Q: The target is a bacterial sirohydrochlorin cobaltochelatase: MIPLIMTAFGTTSDALATYAHLDGMIRKNCPGDEIIWAYSSRRVTRELQRRENTSAIHLEEALGQFLARGISRVVVQSLHLFPGTEFHRLHAITRQSGLDCAIGLPLFTTPEDYDELGRILQPIVPPRPEQAILVLGHGTNHPVWTAYYSLEKILRRTFGDRLFVGVVEKSPDSSHLVDEIADAGYTEVGIIPLFLVNGMHYRRDIIGDGPATWLSRLRKRGIAGSCINHGLGLLPGVAELIVNHISAARGNLLPAS

The starting design is a 63-residue minibinder: MSPFLRRDLLEQLALFERLLADGGEEAARARRKIRRDVRETIERVDRLGFAEAEEQMAAEERQ

Predicted starting complex, target first:
């Protein structure tokens, strides 16, 4: 039997609710598996441990406990969206553990994952062709920023030129997108935040009242904007995508000897 | 240097270049930037070691 460690990073009530939702869905699809949750950040783990009625544990501690129980192989599943800095940190922890860890990849790592996101988004995109679709992610300094261009190209196969992908900070530079949407003649846009859980960037950078938020900048160009108000983690197809990554990681491990 | 980080970076670059092969000035500029960024990341890891390079990159992400 090969245990599964789900890795988490958010501390808000919305993040914890998302993890509880995903836990339920994963247990339905992985019956009989030992499943635990751990955090990859020591600071975040300590913050959670100070709260009453919490059992938060750091990933390194969880791996050590399995090692002490004589378990030699573990699946560690990421909940990052792309294989950036924090995912590679996760990988480094597993490499130092003394266990044979199979790493479940971030949600959107392969072209097949990008196609699946298209299917997941289909029921929530603005339905009319005169409405632009704006997918907004976090952005990153890590070279994985190219994933946002790759994602736009693949999603446009399903949604056409009305779909735009941008980020709220860092790379790729998305400062031109409001003008591009306006110059293309769109007067309506539906924004889809590309976050597992909507947090501070959603509130501060997308929907807030400041003049630099995405909604404010769109409005200044005469574009009526709306925005999905929850993260990806609650969408029905996301749990299935995660289960597929868990299954692929499990398949990479050798049989127990 | 972590072989996993190197392989992942090269796979992402290859995917990006396949999808944006049709050209144009913006696509050419993006390809030059990613080639530079990948090279700089690999050089940082080679110079500092994996742990220090990842700590610097994580700090840059938090800013």
């Amino acid at each position: 039997m090969i245990p599964l460690i789900m890795t988490a990073f958010g501390t808000t009530s919305d993040a914890l609710a998302t993890y509880a939702h995903l836990d339920g869905m994963i247990r339905k699809n992985c019956p009989g598996d030992e499943i635990i949750w751990a955090y990859s950040s020591r600071r975040v783990t300590r913050e959670l441990q100070r709260r009453e009625n919490t059992s938060a544990i750091h990933l390194e501690e969880a791996l050590g406990q399995f090692l002490a129980r004589g378990i030699s192989r573990v699946v560690v599943q990421s909940l990052h969206l792309f294989p950036g800095t924090e995912f590679h940190r996760l990988h480094a922890i597993t490499r130092q553990s003394g266990l044979d860890c199979a790493i479940g990849l971030p949600l959107f790592t392969t072209p097949e994952d990008y196609d699946e996101l298209g299917r997941i988004l289909q029921p929530i995109v603005p339905p009319r062709p005169e409405q632009a679709i704006l997918v907004l992610g976090h952005g990153t300094n890590h070279p994985v920023w190219t994933a946002y261009y790759s994602l736009e190209k693949i999603l446009r196969r399903t949604f056409g030129d009305r779909l735009f992908v941008g980020v709220v900070e860092k790379s790729p530079d998305s400062s031109h997108l409001v003008d591009e949407i306006a110059d293309a003649g769109y007067t309506e846009v539906g924004i889809i935040p590309l976050f597992l859980v909507n947090g501070m960037h959603y509130r501060r950078d997308i929907i807030g009242d400041g003049p630099a938020t995405w909604l404010s900048r769109l409005r200044k160009r005469g574009i009526a904007g709306s925005c999905i108000n929850h993260g990806l983690g609650l969408l029905p197809g996301v749990a299935e995508l995660i289960v597929n990554h868990i299954s692929a990681a499990r398949g990479n491990l050798l049989p127990a000897s | 240097m972590s072989p996993f980080l190197r392989r992942d970076l090269l796979e992402q670059l290859a995917l990006f270049e396949r999808l944006l092969a049709d050209g144009g000035e913006e696509a050419a500029r993006a390809r030059r930037k990613i080639r530079r960024d990948v090279r700089e990341t690999i050089e940082r890891v080679d110079r500092l070691g994996f742990a220090e390079a990842e700590e610097q990159m994580a700090a840059e992400e938090r800013q």

How does it sit on the target?

A: Every structure here, and every gain, loss or tie, is computed rather than measured. The binder has three helices. Helix 1 runs from target F87 and H88 across to Y149, K153 and I154. Helix 2 lies against target P143, W145 and Y149, and the end of helix 3 reaches target loop residues T140, N141 and K170.

Q: I need a binder at least as good as the start. Does Q12→S clear that bar?

A: No, it is predicted to fall short. On helix 1, Q12 hydrogen-bonds to the backbone of target T109 and rests against target V144. Serine is probably too short to do the same, though the variant has no reliable model to confirm this.

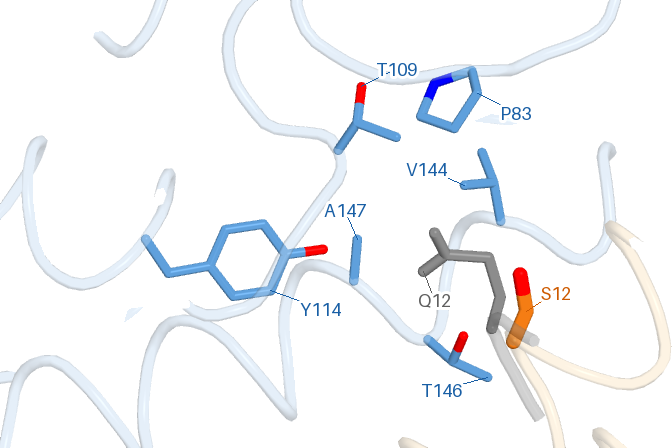
Q12→S near target T109 and V144, with the old side chain gray, the new one orange and target residues blue. Only one of the repeated predictions is pictured each time, with dashes for its possible hydrogen bonds; the text goes by what most predictions agree on, which may be fewer bonds.

Q: Should L15→V be avoided?

A: Yes, predicted binding drops. L15, on helix 1, nestles against target P111 and S150. The variant's placement is uncertain, but valine has less reach and suits a helix less well, and either could matter.

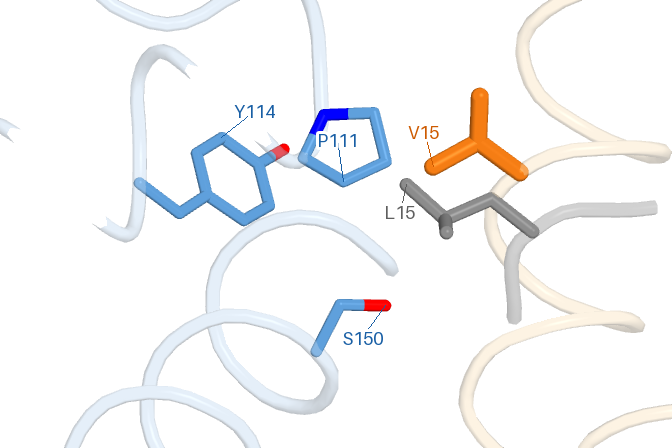
L15→V beside target P111, Y114 and S150.

Q: Does L19→S damage the interface?

A: Yes, binding is expected to suffer. L19 on helix 1 lies against target S150, K153 and I154. No dependable structure emerges with serine, but a small polar group would presumably cover the isoleucine and the lysine's carbon chain poorly.

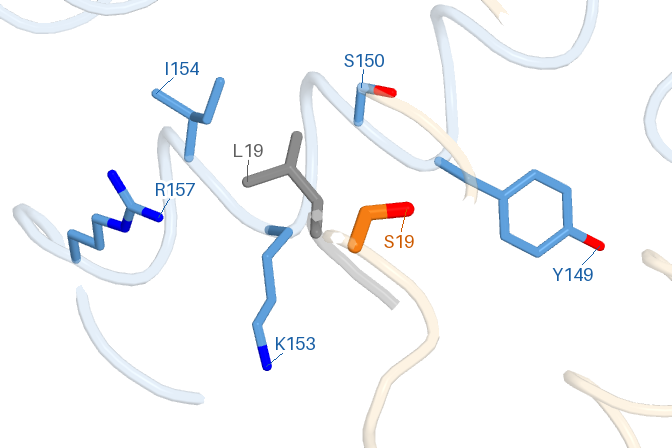
L19→S with target S150, K153 and I154.

Q: Is E61→D at least as good as the start?

A: No, it is predicted to be worse. From helix 3, E61 hydrogen-bonds to target T140 and the backbone of target N141, while its own backbone bonds to target K170. Aspartate keeps the charge with less reach, which may matter in this design, but its position is too uncertain to say.

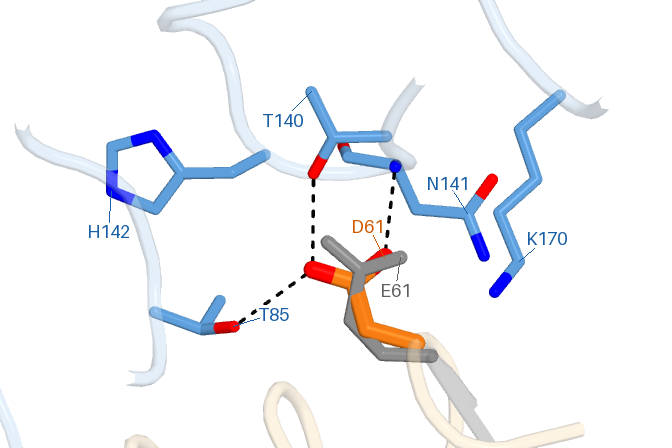
E61→D near target T140, N141 and K170.

Q: Should I steer clear of L20→Y?

A: No, it boosts predicted binding and becomes the current lead. L20 on helix 1 touches target Y149. Tyrosine keeps that contact, hydrogen-bonds to the same residue's backbone and also leans on target K153. A ring tipped with a hydroxyl seems well suited to this partly polar surface.

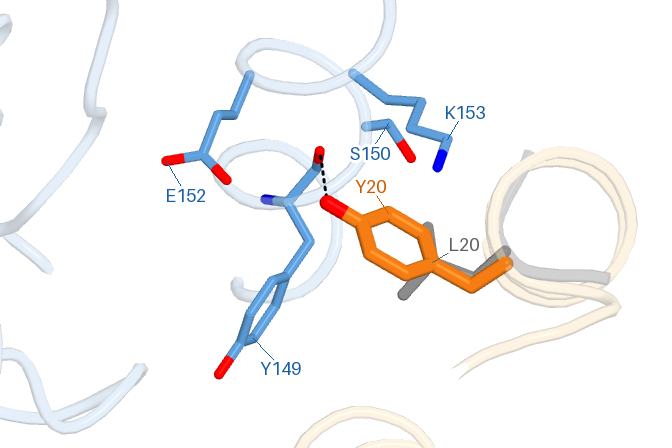
L20→Y alongside target Y149 and K153.

Q: With Y20 in place, does D8→A harm the interface?

A: Yes, modelled binding weakens. D8 on helix 1 touches target P83 and hydrogen-bonds to target H88, whereas alanine makes no lasting contact. Other contacts shift both ways, but leaving this spot unengaged is a plausible cause.

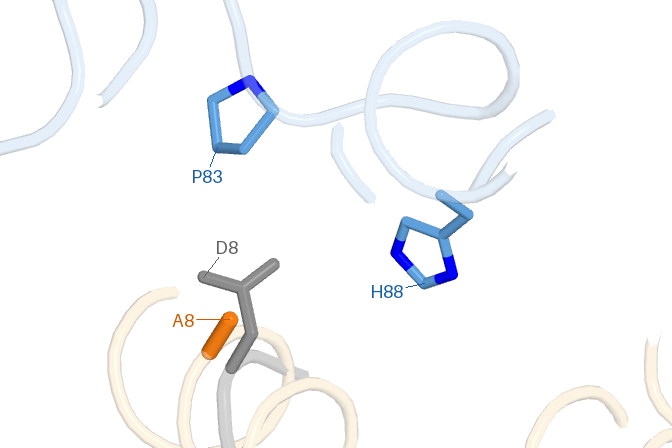
D8→A beside target P83 and H88.

Q: Does D37→V keep up with the current lead?

A: No, it is predicted to fall far short. D37 on helix 2 sits against target P143 and hydrogen-bonds to target W145. A valine side chain cannot form that bond, which may explain the large loss, although the variant cannot be placed with confidence.

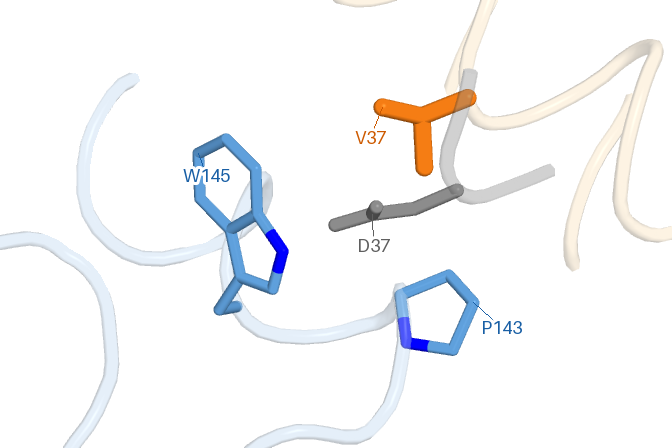
D37→V next to target P143 and W145.

Q: Is A30→L a change to avoid?

A: No, predicted binding rises sharply, and L30 joins Y20 in the current lead. Both alanine and leucine at this helix 2 position touch target W145 and Y149. With the partners unchanged, the likely explanation is that the larger hydrophobic side chain covers their aromatic rings more fully.

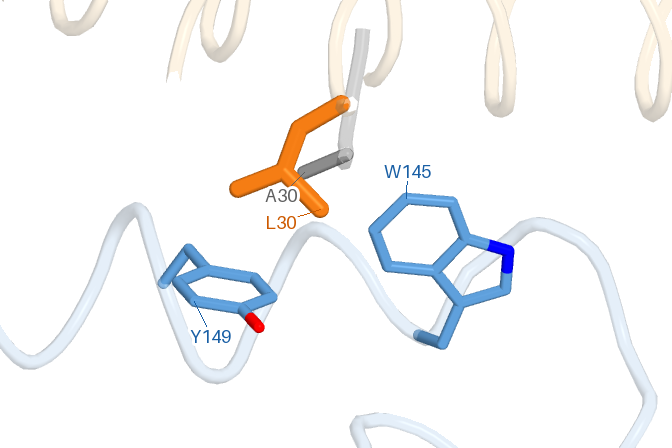
A30→L with target W145 and Y149.

Q: Do I34→A and E54→A together damage the interface?

A: No, the pair is expected to benefit binding, and both are carried forward. On helix 2, I34 touches target P143, W145 and T146, of which alanine keeps only W145. On helix 3, position 54 loses its salt bridge to target R89 but stays in contact. Meanwhile binder F50 gains target H91 and R95, binder E55 meets target R89, and binder E60 and Q63 lose backbone hydrogen bonds. Smaller side chains may let the helices settle differently, but neither change can be credited alone.

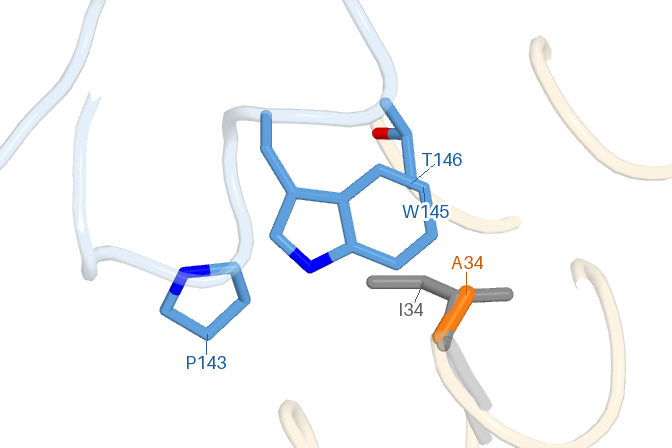
I34→A near target P143, W145 and T146.

Q: Does D8→L meet the standard of the current lead?

A: Yes, it matches it in the predictions, so the lead keeps D8. Leucine gives up target P83 and the hydrogen bond to target H88, and lies against target F87 and L105 instead. Set beside the alanine round, this suggests that hydrophobic contact can replace the polar bond if the side chain is large enough.

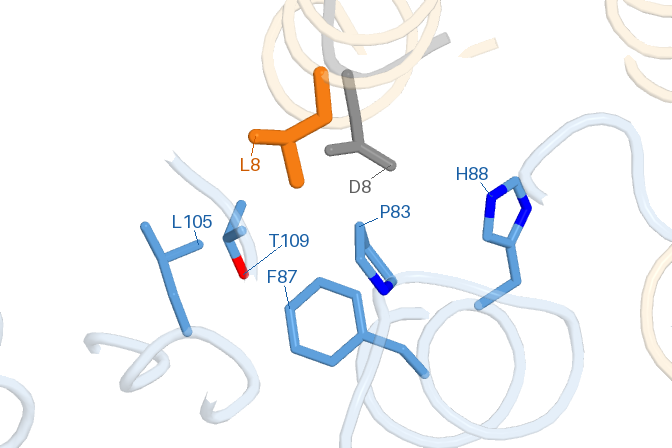
D8→L among target P83, F87, H88 and L105.

Q: Should A51→L be avoided?

A: Not necessarily; its computed effect is neutral, and it is not kept. A51 on helix 3 only grazes target A92 and Q96, while leucine settles against both. The contacts do not explain why the closer fit brings no gain.

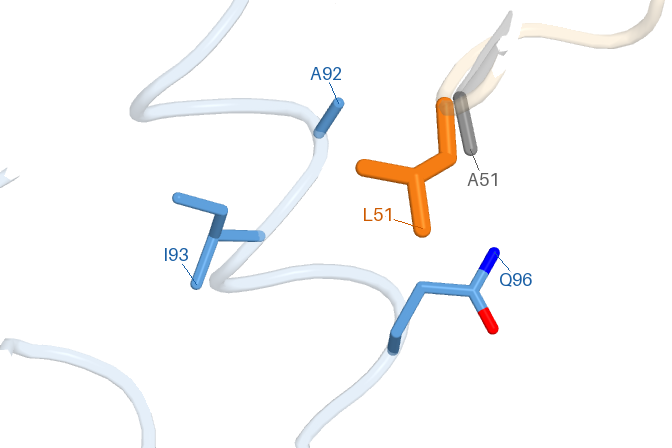
A51→L beside target A92 and Q96.

Q: Would L5→E with M57→E hurt the interface?

A: No, binding is expected to hold, and the current lead stands. On helix 1, glutamate touches target H88 as L5 does. On helix 3, M57 meets target T85, but its replacement finds no stable partner. Binder F50 also loses contacts, while binder F4 gains target I103. These helix 3 contacts appear dispensable, at least in this pairing.

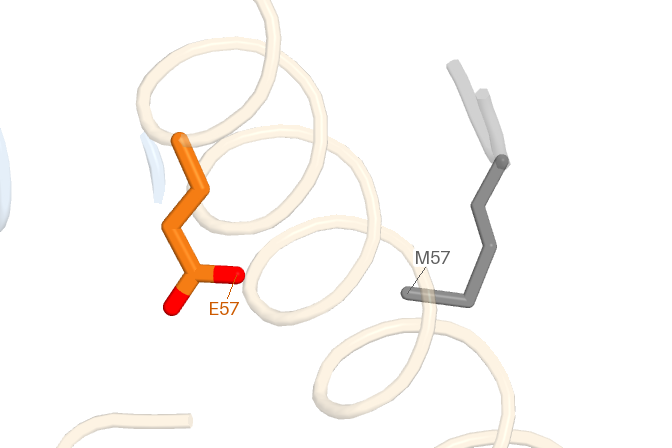
M57→E, with the old binder laid onto the new pose and no target residue close enough to draw.

Q: Is E61→L at least a match for the current lead?

A: No, its predicted binding is weaker. E61 rests on target T85 and T140 and hydrogen-bonds with target T140, N141 and K170. Leucine merely brushes the latter two, which suggests that this loop needs a polar partner.

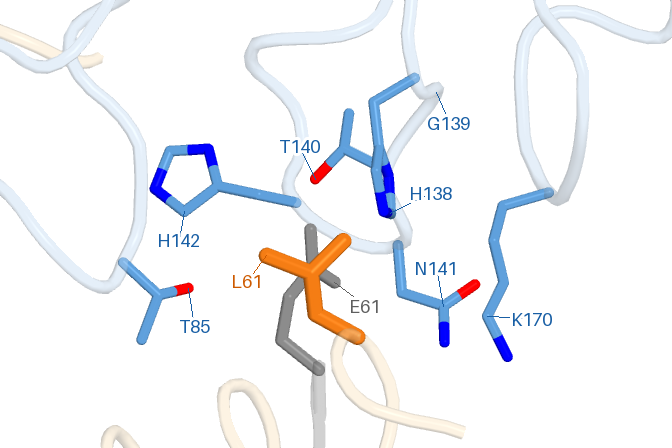
E61→L near target T85, T140, N141 and K170.

Q: Should I stay away from L9→V?

A: Not necessarily; it is predicted to be neutral, and L9 stays. This helix 1 leucine contacts target P143, whereas valine only skims target H88 and H142. Leucine's contact here apparently contributes little.

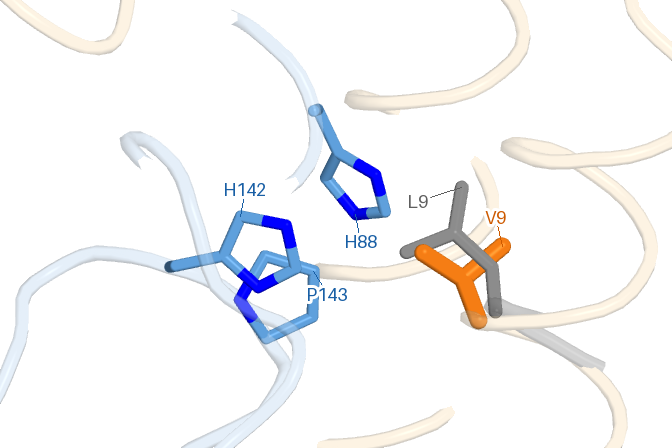
L9→V with target H88, H142 and P143.

Q: Do K33→Y and E61→D together damage the interface?

A: No, modelled binding holds, though neither is carried forward. On helix 2, tyrosine lies against target W145 as K33 does. D61 keeps the glutamate's hydrogen bonds, adds one to target T85 and forms a salt bridge with target K170. So aspartate can reach this loop, despite its earlier loss. The difference could come from Y33 or from the changes adopted since that round.

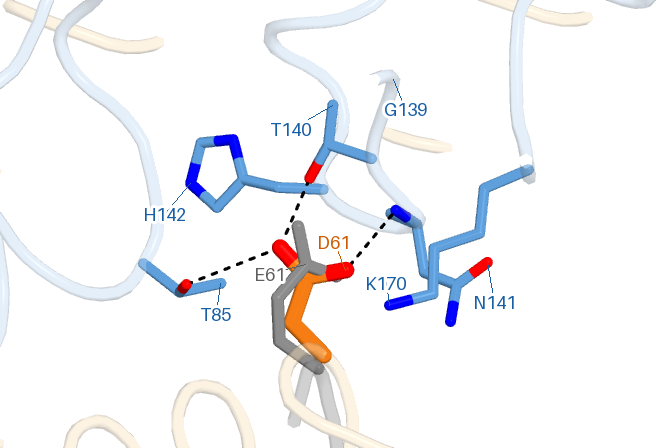
E61→D among target T85, T140, N141 and K170.

Q: Which design comes out best overall?

A: The one carrying L20→Y, A30→L, I34→A and E54→A. Its interface is confidently modelled, and it is predicted to bind far better than the start.

Its sequence is: MSPFLRRDLLEQLALFERLYADGGEEAARLRRKARRDVRETIERVDRLGFAEAAEQMAAEERQ

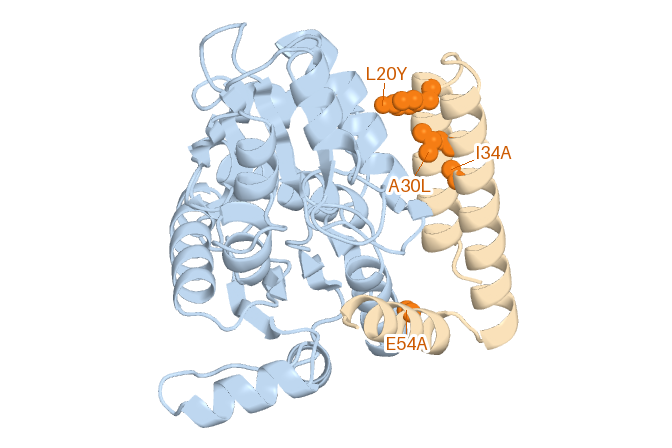
The whole final complex, with the target pale blue, the binder pale orange and the side chains that differ from the start as orange spheres.

Q: What does this target want from a binder?

A: The predictions favor good coverage of the target helix bearing W145, Y149 and K153. That means leucine at binder position 30, tyrosine at 20, and leucines retained at 15 and 19. They also favor well-placed hydrogen bonds: binder Q12 to the backbone of target T109, binder D37 to target W145, and an acidic residue at 61, most dependably glutamate, for the target loop around T140.

Alanines at binder positions 34 and 54 are favored as a pair. Position 8 accepts aspartate or leucine, while valine at 9 and leucine at 51 make little difference. The predictions argue against shortening binder residues 12, 15 or 19, against alanine at 8 or leucine at 61, and most strongly against valine at 37.